# A nanobody against a Bacteroidota four helix bundle protein

The starting design was a 124-residue nanobody whose three CDR loops sat across the N-terminal segment and a C-terminal helix of its target, a four helix bundle protein from Bacteroidota. All structures and mutation effects here were computed, not measured.

Target sequence: MKIEKFEDLEIWKEARELCKFIRSLTRKSDFSKDFKLVGQINGSSGSIMDNIAEGFDRDGNKEFIQFLSIARGSNAETRSQAYRAFDAVYIDQIELDEVLNRTERLRTKIKSLMIYLKNSERKGNKYS

Starting nanobody, numbered sequentially: AVQLQASGGGFVQPGGSLRLSCAASGFPVSAGNMGWFRQAPGKEREFVSYINILTDRTYYADSVKGRFTISRDNSKNTVYLQMNSLRAEDTATYYCAKSDRMELGESVEDWDYWGQGTQVTVSS

Predicted structure:
């Protein structure tokens, strides 16, 4: 079956759920007042979604891999910023662990997709 | 090197259950389309089930839909086929397979790597 749109991608769906969770955290009373960190973490988490979508809509596996690499970097930024929110006592250990779990799953899935795309290119049109 | 090792076959009575395992090495099972095929004596190898890497959706041949379930465990780098309500016509050698293709079909030609088979025999 051919994938026609980025909304069908599992990694995009997971990135979207991470963004929703991050947004809910940034609305907490003390967190919401740190507008710089709120802007940073919503920006970096949003960039995960956006780079997956943009990479999918470009022609070719090489371009998709390039955007996935950017998404992986933004995912790491989001993870780092969650520690900053925790150290500032904006989120508790349970909330931090949830972001850590979600970002680790995304990191692994992005890596697996990049491996898959590289292997698909090496097969040529490997439908032999 | 990609290697696939299928196991878990055996003898079972009609209506029984078996779980097949496909242990993978040389790649993470999350980085390829993974599937099961089977071949009965005197017949061609036929599609049973697969998991699409991009969507995580599962697909089944009409003859097994509702009875068989494909799954994977990334921590064990293993793909499973749970076979319930087995019938005599399910008797076959079962093969696990991997495809790196972007557009994947149910044809044998769409699958790039194959494990050795495991025999499933359903008889009273």
């Amino acid at each position: 079956m051919k994938i026609e749109k980025f909304e069908d991608l599992e990694i995009w769906k997971e990135a979207r759920e991470l963004c929703k969770f991050i947004r809910s955290l940034t609305r907490k009373s003390d967190f919401s007042k740190d507008f710089k960190l709120v802007g940073q973490i919503n920006g970096s988490s949003g960039s995960i979604m956006d780079n997956i979508a943009e990479g999918f809509d470009r022609d070719g596996n090489k371009e998709f891999i390039q955007f996935l690499s950017i998404a992986r970097g933004s995912n790491a930024e989001t993870r780092s910023q969650a520690y900053r929110a925790f150290d500032a006592v904006y989120i508790d250990q349970i909330e931090l662990d949830e972001v850590l779990n979600r970002t680790e799953r995304l990191r692994t899935k992005i890596k697996s997709l990049m491996i898959y795309l590289k292997n698909s290119e090496r097969k040529g049109n490997k439908y032999s | 090197a990609v290697q696939l090792q299928a196991s878990g076959g055996g003898f079972v009575q009609p209506g029984g259950s078996l779980r097949l395992s496909c242990a993978a090495s040389g790649f993470p099972v999350s980085a390829g389309n993974m599937g099961w095929f089977r071949q009965a004596p005197g017949k061609e190898r036929e599609f049973v089930s697969y998991i699409n890497i991009l969507t995580d959706r599962t697909y089944y041949a009409d003859s097994v839909k509702g009875r068989f379930t494909i799954s994977r465990d990334n921590s064990k780098n293993t793909v499973y086929l749970q076979m319930n309500s087995l019938r005599a016509e399910d008797t076959a050698t079962y093969y696990c397979a991997k495809s790196d293709r972007m557009e994947l079909g149910e044809s044998v030609e769409d699958w790039d790597y194959w494990g050795q088979g495991t025999q499933v025999t359903v008889s009273s």

In CDR2, L54 lay among target I3, L9 and Y116 and shared a backbone hydrogen bond with target E10, while D56 and R57 formed salt bridges with target K109 and D8, respectively. CDR1 met target S112 and I115. In CDR3, D100 through M102 followed the helix around target Y116, E103 paired with target K2, and L104 bonded backbone to backbone with target M1.

## The loops around target Y116 and the N-terminus

With I53→W/T55→Y, predicted affinity fell far below that of the starting design. Binder I53 had rested against target Y116, and T55 against target I3 and D8. Two large rings may have crowded this surface, but the variant could not be placed reliably.

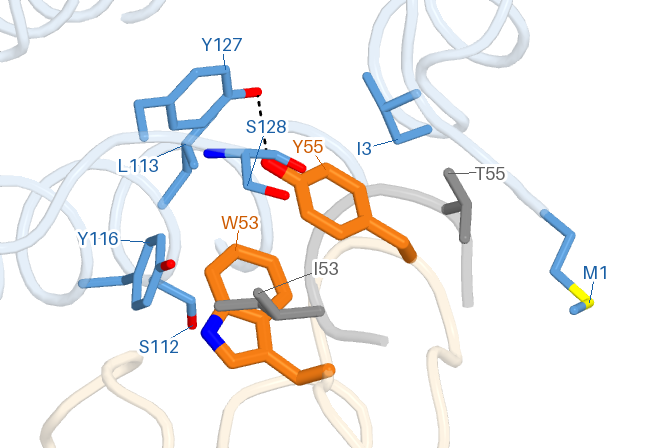
I53→W/T55→Y near target I3 and Y116, with old side chains gray, new ones orange and target residues blue. Throughout, dashed lines are the polar contacts of just the one model drawn; the discussion ignores those that don't recur across predictions.

For predicted binding, N33→I/T55→H/R101→I was strongly detrimental. Binder N33 had grazed target Y116, T55 had met target I3 and D8, and R101 had touched target S128 and made a backbone hydrogen bond to target Y116. No dependable complex emerged to show which mutation mattered.

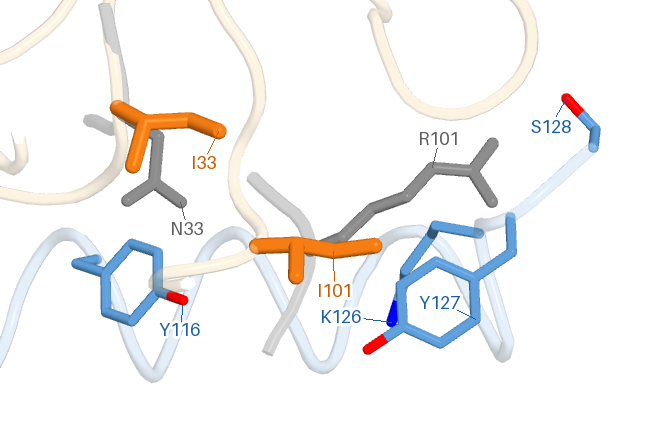
N33→I and R101→I laid onto the earlier pose, near target Y116 and S128.

The binder was altered by S30→M/N52→Y, and its modelled grip tightened greatly. Binder N52 had lacked a steady partner, whereas Y52 reached target M1. M30 gave up serine's hydrogen bond to target S112, and P28 gained contact with target I115. The D56 and R57 salt bridges disappeared, as did the contact of T55 with target D8. New nonpolar contact plausibly outweighed these losses, and both mutations were carried forward.

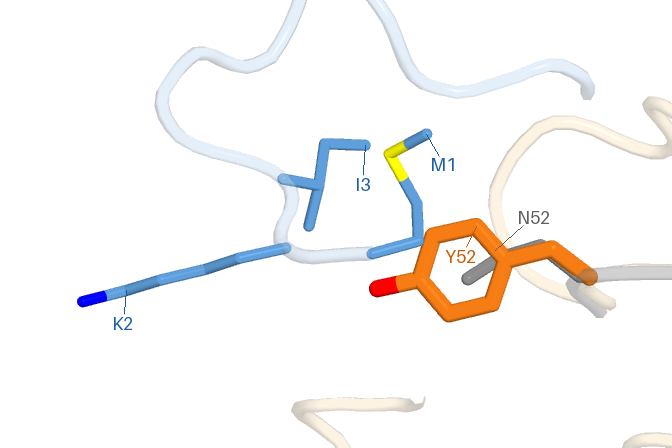
N52→Y beside target M1, K2 and I3.

Once Y52→E/E103→R was in place, the binder was predicted to hold far more loosely than the best design so far. Its position became uncertain. The mutations removed the ring lying against target M1 and turned the salt-bridge partner of target K2 into a like charge, either of which could have been costly.

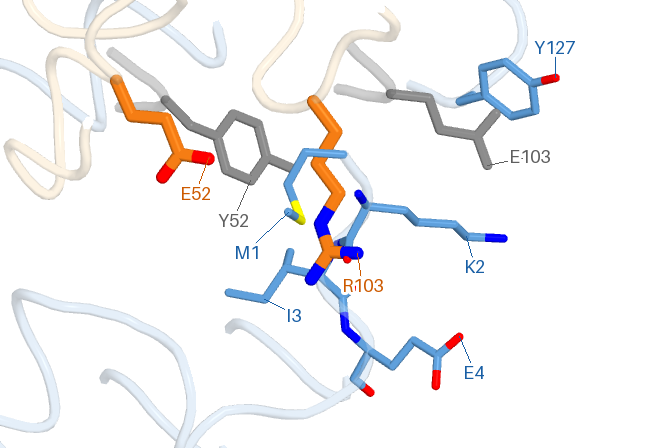
Y52→E/E103→R laid onto the earlier pose, near target M1, K2 and I3.

The Y52→N/D100→E/E106→G variant was computed to bind far worse and was dropped. Binder Y52 had covered target M1, D100 had sat against target N119, S120 and K123, and E106 had no lasting contact. Losing the ring was one possible cause, though no trustworthy structure confirmed it.

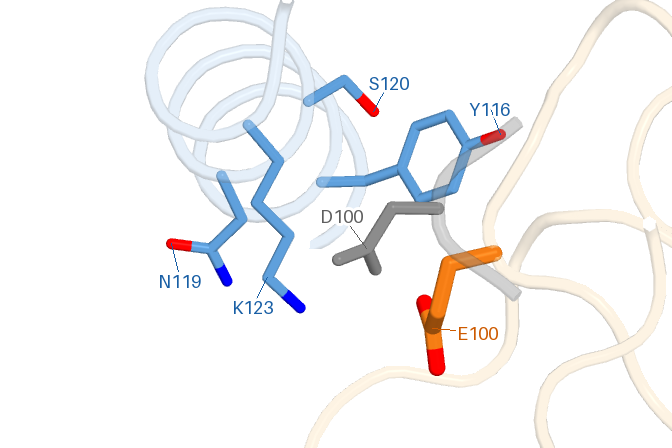
D100→E near target N119, S120 and K123.

## CDR2 and the hydrophobic patch at target L9 and L113

With I53→V/L54→F/D56→Y, predicted affinity improved over the best design so far. Binder V53 still met target Y116. F54 kept leucine's contacts and extended to target L113 and L117, apparently filling the patch more completely. Y56 lay against target E10 and K109, removing an acid that had sat close to the acidic E10.

Nearby, binder Y52 gained a hydrogen bond to the backbone of target I3, M30 reached target K109 and T55 regained target D8, while N33 lost a hydrogen bond to target Y116. All three mutations were kept, their individual shares unknown.

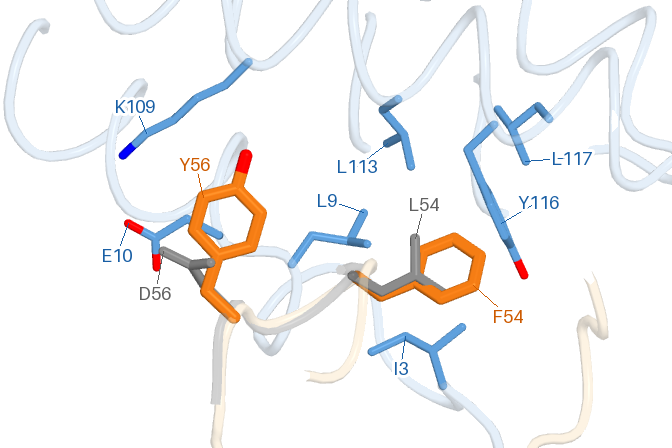
L54→F and D56→Y among target L9, E10, K109, L113 and L117.

For binding, M30→I/Y52→S/T55→I was predicted to be highly detrimental, leaving no well-defined complex. Binder M30 had leaned on target T108 and K109, and T55 on target D8. Serine was probably too short to replace Y52 against target M1 and I3, although either branched isoleucine could also have interfered.

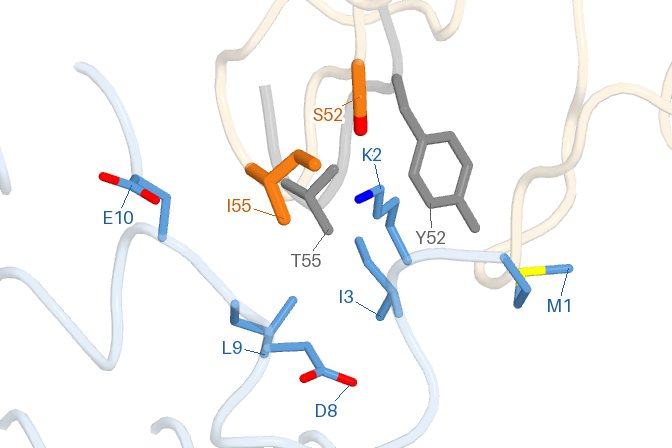
Y52→S and T55→I near target M1, I3 and D8.

The binder was changed by F54→M/R57→S/L104→K, and its computed grip stayed about the same. M54 held the patch except for target L117, and S57 removed a positive charge near target K13. K104 lost the backbone bond to target M1, but binder E103 took it over and Y50 also met that methionine. Binder Y52 lost its hydrogen bond, and M102 its contact with target S120. Gains and losses may have cancelled, and the variant was not kept.

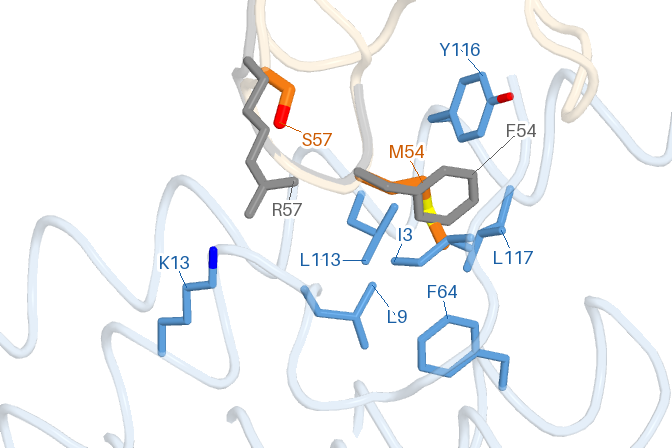
F54→M and R57→S with target L9, K13, L113 and L117.

Once Y52→N/V53→I/F54→L was introduced, modelled binding became far looser, with no settled placement. These reversions took away the ring at target M1 and I3 and the ring reaching target L113 and L117, and enlarged the side chain at target Y116. Binder M30 and Y56 were evidently insufficient to preserve the gains.

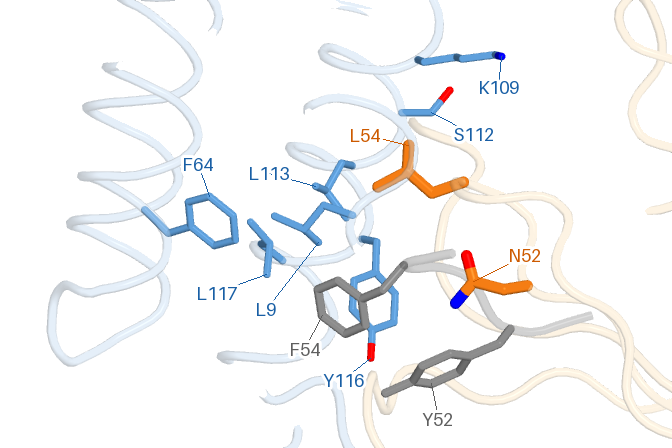
Y52→N and F54→L laid onto the earlier pose, with target L9, L113 and Y116.

The Y52→N/F54→L/Y56→G variant was predicted to bind far worse and was discarded. It removed the same two rings along with the one against target E10 and K109. No reliable arrangement remained, consistent with these aromatics supporting the interface as a group.

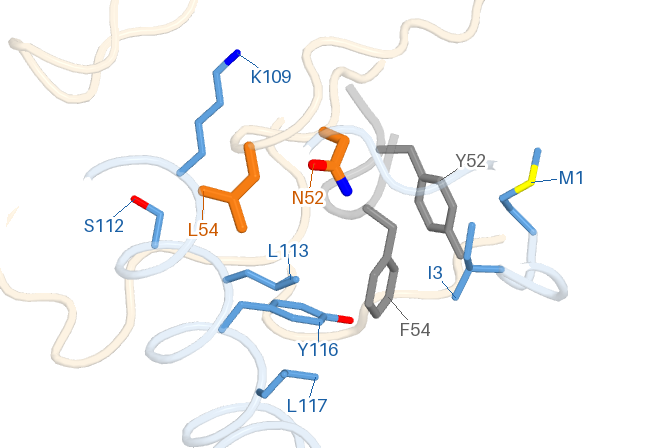
Y52→N and F54→L laid onto the earlier pose, with target M1, I3 and L113.

## The flanks at target K109 and M1

With M30→D/Y56→K, expected affinity dropped sharply, and the binder's placement was unresolved. Both original side chains had rested against target K109, with M30 also at target T108 and Y56 at target E10. The new charges looked complementary to the target's, so this flank may depend more on surface contact than on charge pairing.

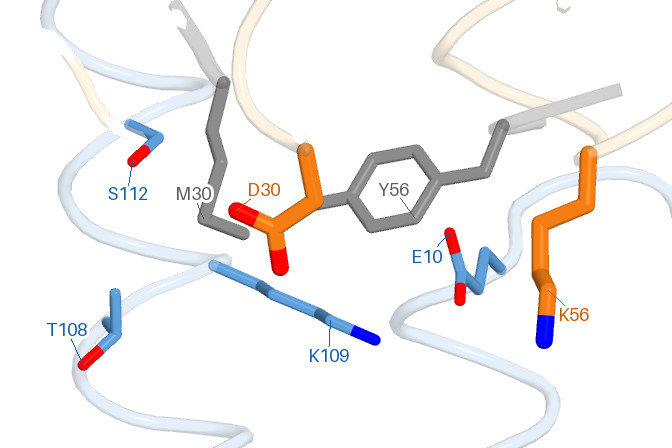
M30→D/Y56→K near target E10, T108 and K109.

For modelled binding, Y52→R/Y56→Q/Y59→W was severely detrimental. Binder Y52 and Y59 had both touched target M1, while Y56 covered target E10 and K109. Two rings became flexible polar chains and the third grew, but without a credible complex their effects could not be traced.

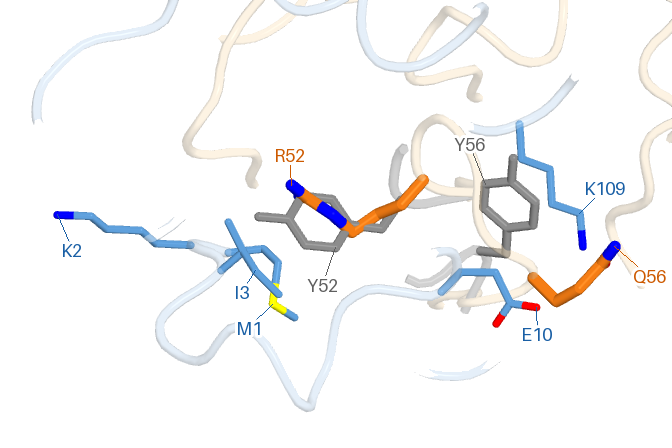
Y52→R and Y56→Q laid onto the earlier pose, near target M1, I3, E10 and K109.

The binder was modified by Y59→H/M102→F, and its predicted grip loosened greatly. H59 only brushed target M1, which binder Y50 and R57 now contacted. M102 had nestled against target Y116, L117 and S120, whereas F102 met target K126 instead, and binder D112 lost target K123. The rigid ring may not have fitted where flexible methionine had.

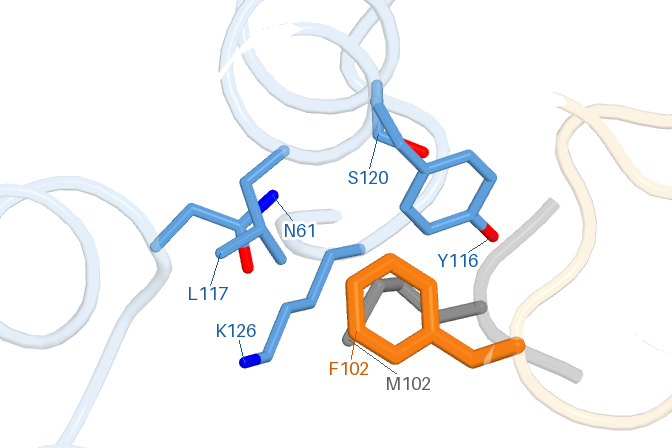
M102→F with target Y116, L117, S120 and K126.

Once Y50→L/Y52→R/R101→I was made, the binder was expected to hold far more loosely, and it found no convincing position. Binder Y50 had only skimmed target M1, and R101 had bonded to target Y116 through its backbone. Y52, with its ring and hydrogen bond at target M1 and I3, seemed the likeliest loss, though it was not isolated.

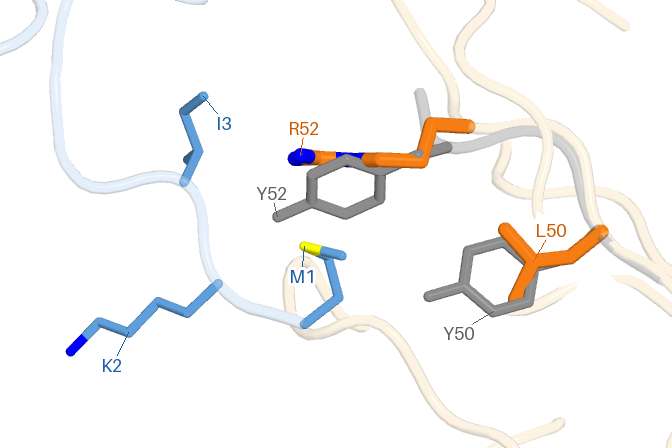
Y50→L and Y52→R laid onto the earlier pose, beside target M1, K2 and I3.

The R57→S/Y59→H variant was computed to bind worse and was set aside. S57 removed the like charge near target K13 and lightly touched target M1, while H59 kept tyrosine's contact with that methionine. Binder D112 again lost target K123. These small shifts did not clearly explain the decline.

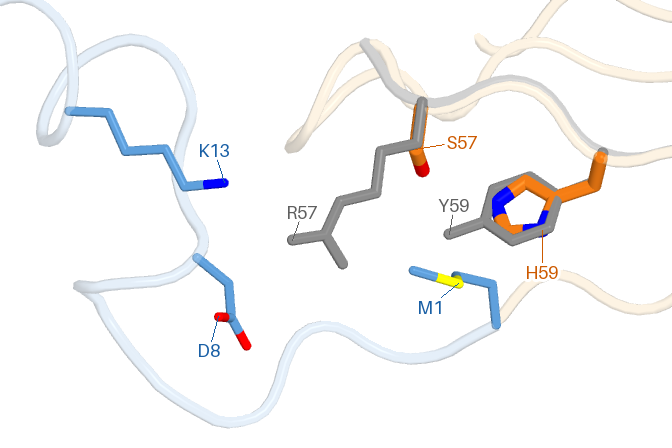
R57→S/Y59→H near target M1, D8 and K13.

## CDR3 along target Y116 to K123

With R57→S/D100→L, predicted affinity rose above that of the best design so far. L100 kept aspartate's contact with target N119 and its backbone bond to target S120, and added a backbone bond to target Y116 and contact with target Y116 and K123. Leucine plausibly suited the tyrosine ring and the hydrocarbon stem of the lysine, even as binder M102 lost target L117 and S120.

S57 relieved the like charge near target K13 but had no steady partner. It had also appeared in a neutral and a weaker variant, which pointed toward L100 without isolating it. Both mutations were carried forward.

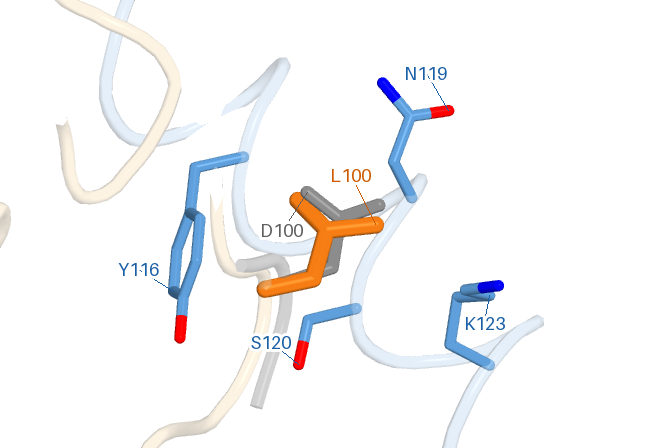
D100→L beside target Y116, N119, S120 and K123.

For predicted binding, G32→L/L100→I/L104→P was very detrimental, and the bound arrangement was uncertain. Binder L32 added bulk where glycine had just reached target Y116, and I100 moved a branch nearer the backbone that had bonded to target Y116 and S120. Proline, which lacks an amide hydrogen and restricts the chain, may have disrupted the backbone pairing with target M1.

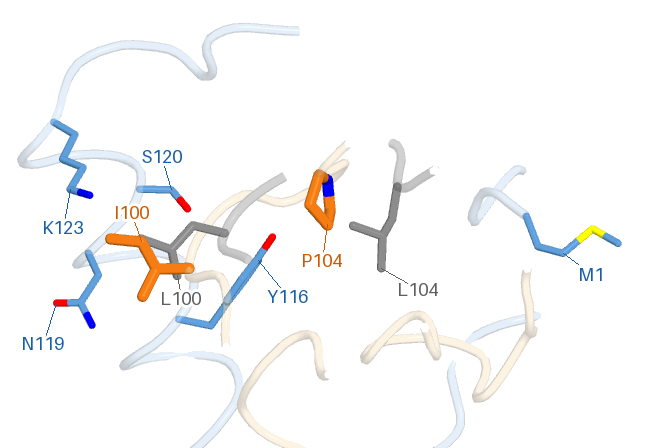
L100→I and L104→P with target M1, Y116, S120 and K123.

## The whole interface

The best design overall carried S30→M/N52→Y/I53→V/L54→F/D56→Y/R57→S/D100→L. It was predicted to bind far better than the start, with a confidently modelled interface.

Final sequence: AVQLQASGGGFVQPGGSLRLSCAASGFPVMAGNMGWFRQAPGKEREFVSYIYVFTYSTYYADSVKGRFTISRDNSKNTVYLQMNSLRAEDTATYYCAKSLRMELGESVEDWDYWGQGTQVTVSS

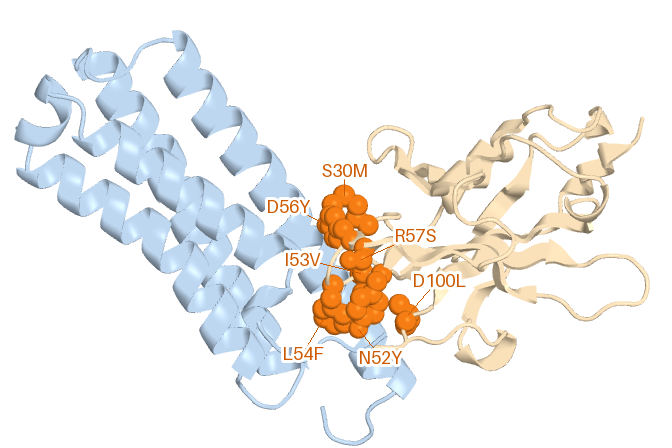
The final complex, with the target pale blue, the binder pale orange and side chains that differ from the start as orange spheres.

The predictions favored an aromatic CDR2: tyrosine at binder 52 against target M1 through I3, phenylalanine at 54 among target I3, L9, L113, Y116 and L117, and tyrosine at 56 across target E10 and K109. Methionine at 54 was tolerated in one combination. Around this core, the preferred design had M30 at target K109, compact V53 and T55, uncharged S57, and Y59 at target M1. In CDR3, it had L100 and flexible M102 against target Y116, with backbone hydrogen bonds to target Y116, S120 and M1.

The predictions disfavored combinations that removed the ring at binder 52, introduced charges at 30 and 56, enlarged 55, replaced Y59, put phenylalanine at 102, reversed the charge at 103 or placed proline at 104. Because mutations always came in groups, these cautions are less certain for any single residue. Overall, the modelled target favored well-fitted nonpolar and aromatic side chains, supported by backbone hydrogen bonds, over the starting salt bridges.